# Design review of an antibody Fv against a Microbacteriaceae thioesterase

Target thioesterase: MTIERVVEVALRWGDSDSFAHVNNVVFFRLLEEARARVIPNEGPGSTLLKNGLVVAEQQLKYTAPLHYRLEPISVGMSVDHLGGSSFRLAARVFDAHTDVVFAEGFVSLVAYDFATAAPRKLTADERQWLSS

Starting Fv: VH: QVQLVQSGAEVKKPGASVKVSCKASGYTFTDFEIHWVRQAPGQGLEWMGYINPYYDYTKYAQNFQDRVTMTRDTSISTAYMELSRLRSDDTAVYYCARNPDQYTIIKVFGYWGQGTTVTVSS VL: DIVMSQSPSSLSASVGDRVTITCKSSQSLLFKFHKRNRLAWYQQKPGKSPKLLIYWADTLQSGVPDRFSGSGSGTDFTLTISSLQPEDFATYYCQQDKRGITFGQGTKLEIK

A model of the two together, with the target as the first chain:
């Protein structure tokens, strides 16, 4: 498992129900946004999104209620499994000041070539970033 | 190279306002918070607040909540700090600062602007 | 707010000396999920911006000489310079970021 990379993600006004609770399905949007921000724009790993990825599986356990607020929440991600064409991100959605964890789980991803509609091998640079 | 370049020194009278700019270069401006820290002559460092330029989200230190406004212009990669109703004890060097790493939860400052001296005197 | 207290307020030392500066916080800086302390150390020379030396209490910032080291946990922290060099004349500040952001009042290090 690699070092956890943490990014902040803002909530949207429409993310909550009439009781100001963030719905469980919205947490998957938070993970998707966090993934896009964790993957770097330059250097090793920067081609992960460009070369193609698909989600194969994701799972979340909800451990505390999250209410709408203007302050961004934190999402931590670490690589806990690395294959030839796949990897898994352990994920936490939490408040970095109070240590409250709202959800935790994982996302399994497959490197995918959309032009050939098939899995692709992770490049050496992609693997370097994923194992760092 | 990451650089934070601030606007020049200012001399103000009590009751006026000052707006200090901080132009960022050498990195993706919206990926990092910009923090503001001041230092009165012969004194220590005092954190004033930050802006997240991606979300346009600000958080201010309690002592400045009523007088400070932090803004940014993402088209020119520039953050601003405006302090109103100036007093003589606002005389200080004002710094903008950035975290060394976008992936950490800690708020520590690896890159600093050169500082902007603001003198408030009658 | 968490109050940060440094000691001593100033000290004089000779080139080659081992120097220690202490920082105490009014509350524990331990962050339980990472099992690490939210404390940083800065060096500031006259007329210059502060320079980050150490974060997470004991992690050396890139480009900082390894004669600098940090230690401590909870409420008590130490910055050590193992062999003082002429360029280490400066004021040193500790900083917490667990609850808001506050700095110690500084320790001025003068070379004899």
């Amino acid at each position: 498992m690699t070092i956890e990379r943490v990014v902040e993600v803002a909530l949207r006004w429409g993310d909550s129900d009439s009781f100001a609770h963030v719905n469980n399905v919205v947490f998957f949007r938070l993970l998707e946004e966090a993934r896009a921000r964790v993957i770097p724009n330059e250097g090793p790993g920067s081609t992960l999104l460009k070369n193609g990825l698909v989600v194969a599986e994701q799972q979340l356990k909800y451990t505390a209620p999250l209410h709408y607020r203007l302050e961004p929440i934190s999402v931590g991600m670490s690589v806990d499994h690395l294959g030839g064409s796949s990897f898994r991100l352990a994920a936490r959605v939490f408040d970095a000041h109070t240590d409250v964890v709202f959800a935790e789980g994982f996302v399994s991803l497959v490197a995918y070539d959309f032009a050939t509609a098939a899995p692709r091998k992770l490049t050496a640079d992609e693997r370097q970033w994923l194992s760092s | 190279q990451v650089q934070l370049v601030q606007s020049g020194a200012e001399v103000k009278k009590p009751g006026a306002s000052v707006k200090v700019s901080c132009k960022a270069s050498g990195y993706t401006f919206t990926d990092f918070e910009i923090h503001w820290v001041r230092q009165a002559p012969g004194q220590g460092l005092e954190w004033m607040g930050y802006i997240n330029p991606y979300y346009d989200y600000t958080k201010y230190a309690q002592n400045f909540q009523d007088r400070v406004t932090m803004t940014r212009d993402t088209s020119i990669s520039t953050a601003y700090m405006e302090l109103s109703r100036l007093r003589s004890d606002d005389t200080a060097v004002y710094y903008c600062a950035r975290n060394p790493d976008q992936y950490t939860i800690i708020k520590v400052f690896g890159y600093w602007g050169q500082g902007t001296t603001v003198t408030v005197s009658s | 707010d968490i109050v940060m207290s440094q000691s001593p307020s100033s000290l004089s030392a000779s080139v080659g000396d081992r120097v220690t500066i202490t920082c105490k916080s009014s509350q524990s800086l331990l962050f339980k999920f990472h099992k690490r302390n939210r404390l940083a150390w800065y060096q500031q020379k006259p007329g210059k911006s502060p320079k980050l030396l150490i974060y997470w209490a004991d992690t050396l910032q890139s480009g900082v000489p390894d004669r600098f080291s940090g230690s401590g946990s909870g409420t008590d922290f130490t910055l050590t310079i193992s062999s003082l060099q002429p360029e280490d004349f400066a004021t040193y500040y500790c900083q917490q970021d667990k609850r808001g952001i506050t700095f110690g009042q500084g320790t001025k290090l003068e070379i004899k």

The site comprised the target's N-terminal stretch from E4 to A10, a helix bearing E33, R37 and V38, the L70 to P72 loop, and a strand and loop running from R92 to V101. Binder residues are marked HC (heavy chain) or LC (light chain), and numbering is sequential along each chain. All structures and effects on binding came from computational prediction, and none was measured in a laboratory.

## The heavy-chain loops

The interaction made by the HC E33R variant was predicted to lose strength against the starting design. HC E33, in CDR-H1, sat close to the like charge of target E8. Arginine offered the opposite charge, but the candidate could not be placed reliably on the target. Its long side chain may not have fitted the space.

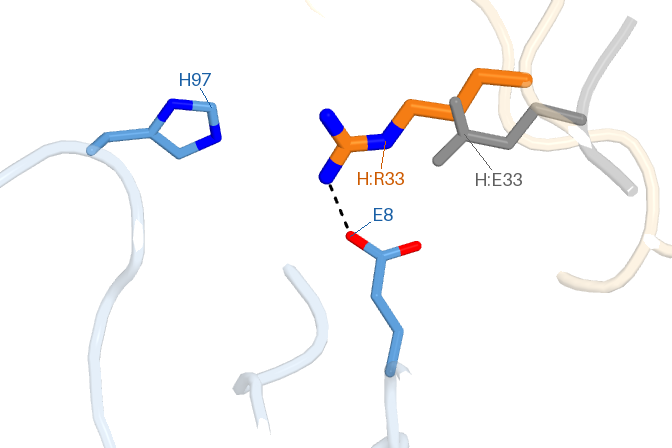
HC E33R near target E8 and H97, with the old side chain in gray, the new one in orange and target residues in blue. Throughout, dashed lines are the polar contacts of just the one model drawn; only those that persist from model to model count as bonds in the text.

Introducing HC Y103F decreased the binder's predicted affinity. This CDR-H3 tyrosine lay against target R5, V7 and V38, paired its backbone with that of V6, and hydrogen-bonded to the backbone of V38. Phenylalanine keeps the ring but lacks the hydroxyl, and the modelled complex became uncertain, suggesting that the bond to target V38 helped anchor the loop.

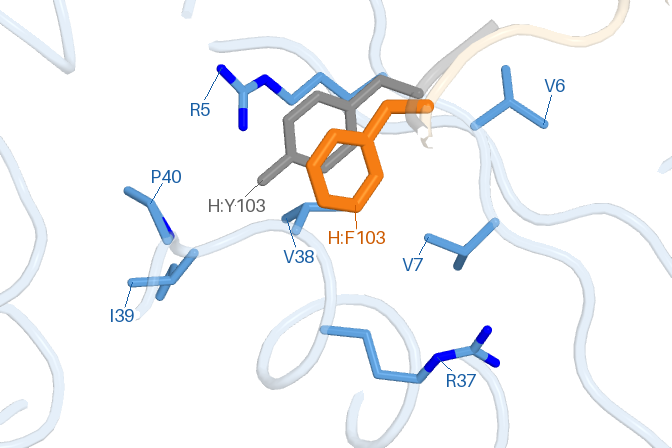
HC Y103F among target R5, V6, V7 and V38.

With HC K59V, the binder was expected to grip the target about as well as before. The CDR-H2 lysine only grazed target E71, and valine made no consistent contact, so little seemed to be at stake. The starting sequence remained the best design so far.

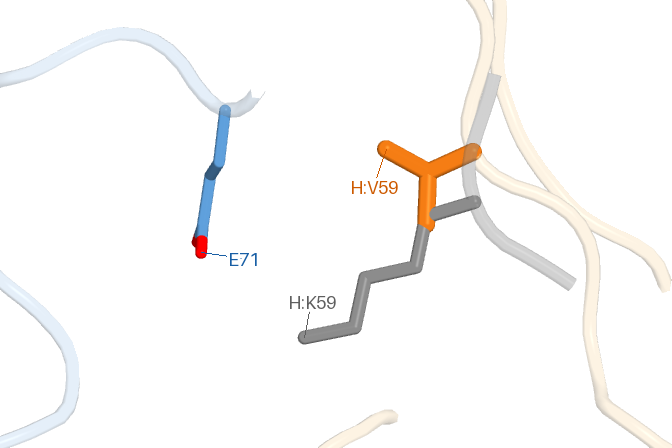
HC K59V beside target E71.

## CDR-L1 and CDR-H3 along the target strands

When LC F33L was applied, modelled contact with the target strengthened. In CDR-L1, phenylalanine had rested on target D99 and V101. Leucine kept both contacts and added target F94, while neighbouring LC K32 gained a backbone hydrogen bond to target D99. The smaller, branched side chain probably settled into this patch more easily than a flat ring. The mutation was carried forward.

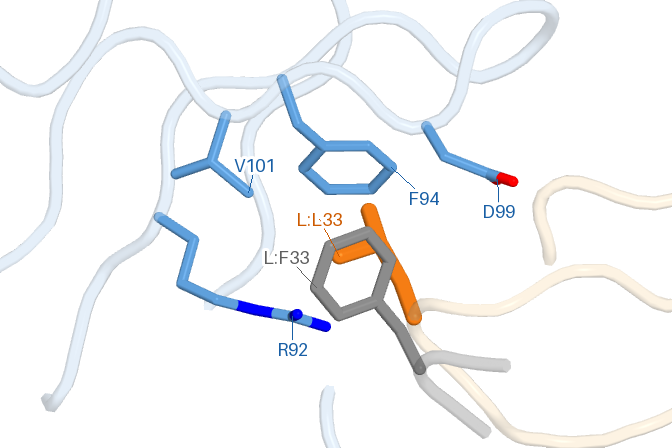
LC F33L with target R92, F94, D99 and V101.

As for HC Y103Q, predicted binding suffered badly against the best design so far. No dependable arrangement replaced the tyrosine's contacts with target R5, V6, V7 and V38. Glutamine can form hydrogen bonds but has no aromatic ring, so this and the phenylalanine result suggested that both ring and hydroxyl mattered.

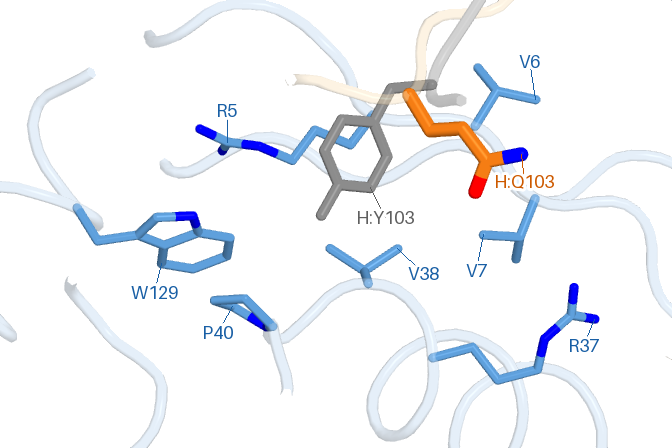
HC Y103Q with target R5, V7, V38 and W129.

Following HC I105V, computed binding was enhanced, and the candidate became the best design so far. Valine, one carbon smaller, touched the same target residues from CDR-H3: V6, F94 and A96. LC F31 also gained contact with target F94, so the trimmed side chain may have let the adjacent loop sit closer.

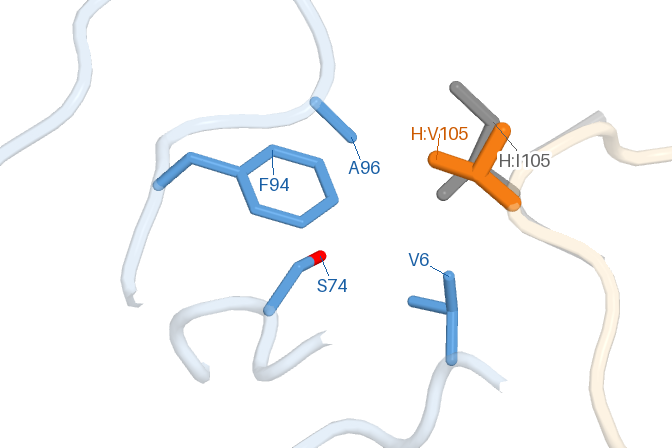
HC I105V against target V6, F94 and A96.

## The heavy chain around target V6, E8 and R37

The modelled interaction of the HC Y55W variant lost strength against the best design so far. The CDR-H2 tyrosine lay against target V9 and A10 and hydrogen-bonded to the A10 backbone and to target E33. Tryptophan preserved the packing but exchanged those bonds for one to the backbone of target E8. That was apparently a poor trade, and tyrosine stayed.

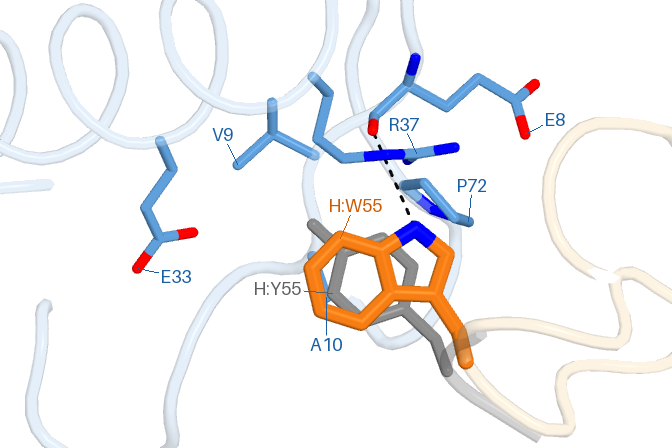
HC Y55W with target E8, V9, A10 and E33.

Introducing HC Q102Y sharply decreased predicted affinity. The CDR-H3 glutamine had only brushed target V6 and R37, yet with tyrosine no convincing complex emerged. Such light contacts did not explain so large a loss, although the ring might have crowded the helix or altered the loop's shape.

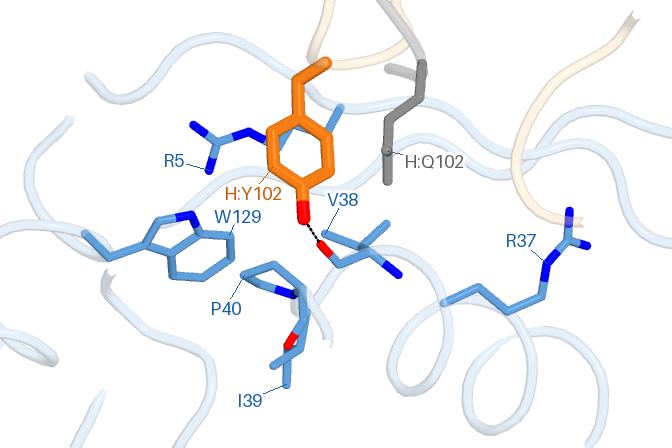
HC Q102Y near target R5, R37, V38 and P40.

With HC V105W, the binder was expected to grip the target far worse. Valine had fitted against target V6, F94 and A96, whereas tryptophan left the binding position unresolved. Valine, isoleucine and tryptophan thus ranked from best to worst in order of increasing size, which pointed to a hydrophobic patch with little spare room.

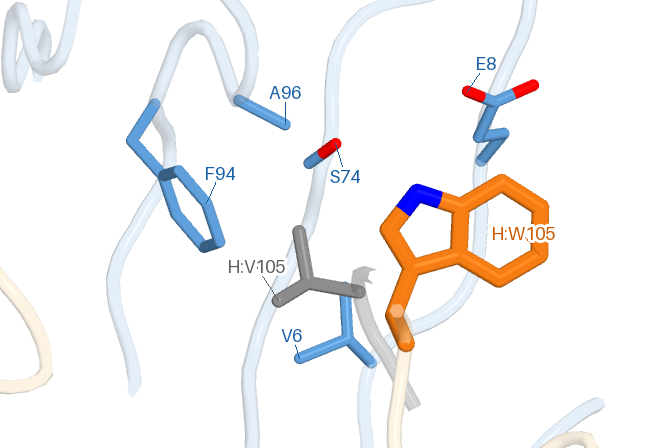
HC V105W among target V6, E8, F94 and A96.

When HC E33N was applied, predicted contact with the target strengthened, and the mutation was kept. Asparagine replaced the like-charge pairing with a hydrogen bond to target E8. HC T30 gained a backbone hydrogen bond to target R37, HC Y55 came to lie against that arginine, and LC L33 reached target R92.

The gain came despite losses: HC K107 gave up its salt bridge to target E8, and HC V105 and LC F31 lost contact with target F94. Given the arginine result, a short, neutral polar side chain seemed to suit this position better than either longer, charged one.

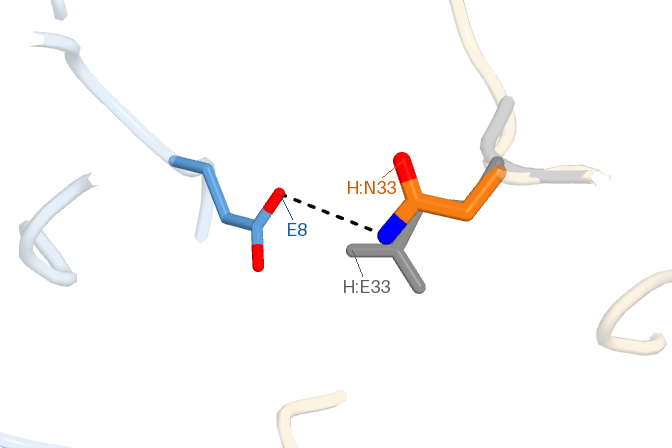
HC E33N beside target E8.

## CDR-H2, CDR-H3 and CDR-L1 together

For the candidate combining HC Y54E, HC Y57K, HC Y103L and LC L33I, predicted binding suffered severely. Beforehand, HC Y54 had leaned on target R37, HC Y57 had covered target L70, E71 and P72, and HC Y103 had bridged the N-terminal strand and the helix. LC L33 had met target R92, F94, D99 and V101.

The new charges looked complementary to target R37 and E71, but the candidate had no trustworthy placement. Losing HC Y103 was a plausible cause, given the earlier substitutions there, though the four effects could not be separated.

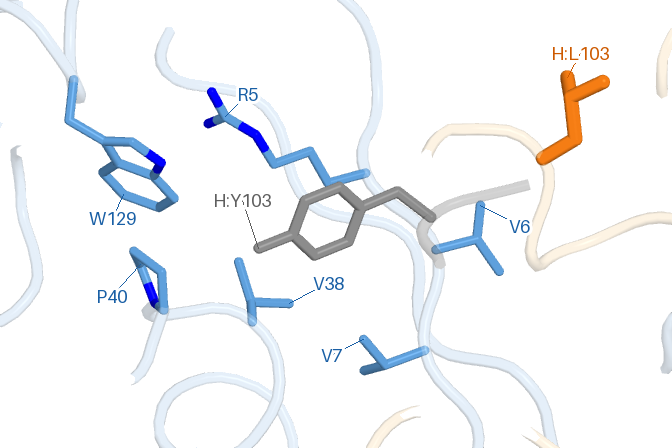
HC Y103L, laid onto the earlier design's pose, with target R5, V6, V7 and V38.

Following HC N52I, HC Y103F, LC F31P and LC H34L, computed binding was greatly reduced. Isoleucine at HC 52 touched target E8 but could not keep asparagine's hydrogen bond, and HC F103 retained only the contact with target R5. Proline at LC 31 scarcely reached target D99, where phenylalanine had covered both A96 and D99. Leucine at LC 34 exchanged a hydrogen bond to target E4 for packing against F94.

HC T30, Y54 and Y55 also lost their contacts with target R37. New hydrogen bonds from HC Y50 to target E8 and from the HC T104 backbone to target V6 did not compensate, nor did HC V105 meeting that valine. Removing several polar contacts probably hurt, but only HC Y103F had been tested alone. Neither combination was kept.

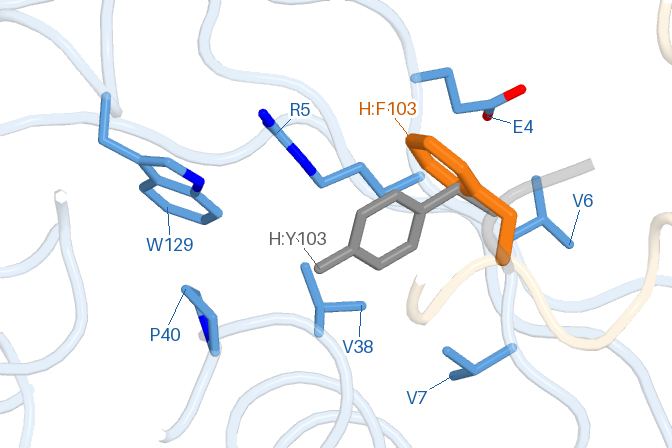
HC Y103F with target E4, R5, V6, V7 and V38.

## The light chain at target E4 and the H97 loop

The interaction made by the variant carrying LC L30Y, LC H34Y, LC T59I and LC K98L gained predicted strength over the best design so far, and all four mutations were carried forward. Tyrosine at LC 34 preserved histidine's hydrogen bond to target E4. In CDR-L3, LC K98 had only skimmed target H97, whereas LC L98 made a backbone hydrogen bond to it. LC F31 also reached target H97, and HC V105 regained target F94.

LC positions 30 and 59 had no lasting target contact before or after. Better seating against the H97 loop was a reasonable explanation, but no single mutation could be credited.

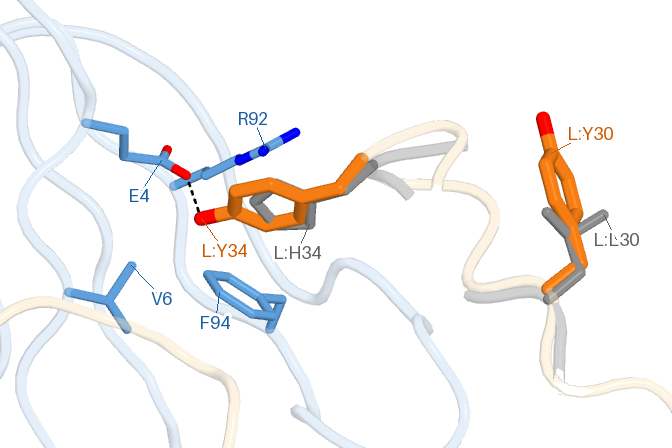
LC H34Y and LC L30Y with target E4, V6, R92 and F94.

Introducing LC L33F, a return to the starting residue, decreased predicted affinity. Leucine had nestled against target R92, F94 and V101. Phenylalanine kept only R92 of these and added a backbone hydrogen bond to target D99, while LC K32 lost its own bond to that aspartate and LC F31 left target H97. Leucine was therefore favored in two different backgrounds, probably for its shape, and was retained.

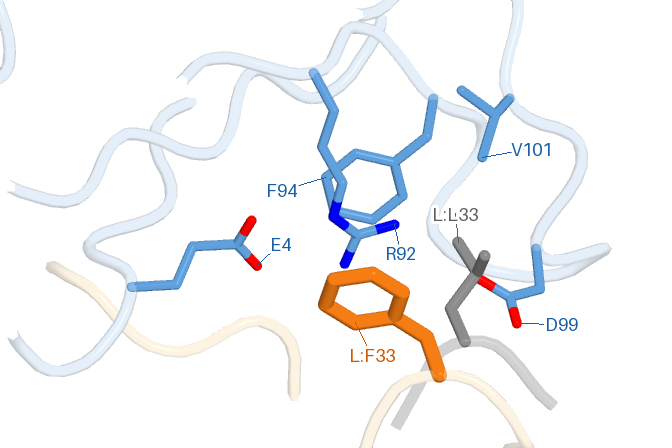
LC L33F with target R92, F94, D99 and V101.

## The whole interface

The best design overall carried HC E33N and I105V with LC L30Y, F33L, H34Y, T59I and K98L. It was predicted to bind far better than the starting Fv, and its interface was modelled with confidence.

Final Fv: VH: QVQLVQSGAEVKKPGASVKVSCKASGYTFTDFNIHWVRQAPGQGLEWMGYINPYYDYTKYAQNFQDRVTMTRDTSISTAYMELSRLRSDDTAVYYCARNPDQYTVIKVFGYWGQGTTVTVSS VL: DIVMSQSPSSLSASVGDRVTITCKSSQSLYFKLYKRNRLAWYQQKPGKSPKLLIYWADILQSGVPDRFSGSGSGTDFTLTISSLQPEDFATYYCQQDLRGITFGQGTKLEIK

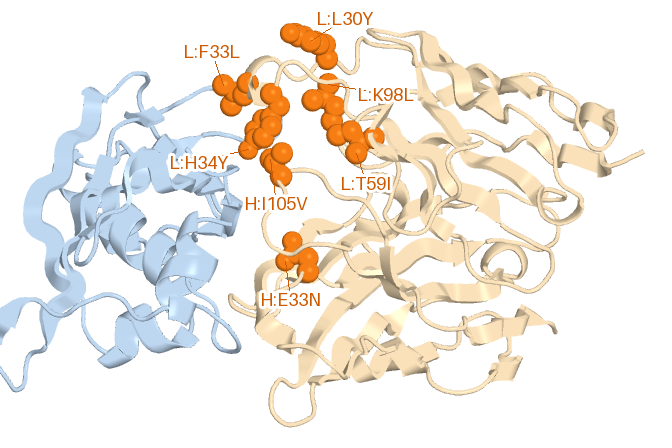
The final complex, with the target in pale blue, the binder in pale orange and side chains that differ from the start as orange spheres.

The predictions favored tyrosines that both packed and hydrogen-bonded: HC Y103 between the target's N-terminal strand and V38, and HC Y55 at target A10 and E33. Target E8 was best served by short, neutral hydrogen-bonding partners, HC N33 and N52, although only the former was tested alone. Around target F94, compact aliphatic side chains were preferred, with valine at HC 105 and leucine at LC 33.

Support was less direct for aromatic packing by HC Y54, HC Y57 and LC F31, and for a hydrogen-bond donor facing target E4 at LC 34, since these changed only in combinations. LC R38, L98 and K32 added hydrogen bonds along the target's A96 to D99 loop. HC K59 ended in a salt bridge with target E71, though it had tolerated valine earlier.

The predictions argued against replacing HC Y103, placing glutamate or arginine at HC 33, or adding aromatic bulk at HC 55, HC 102, HC 105 or LC 33.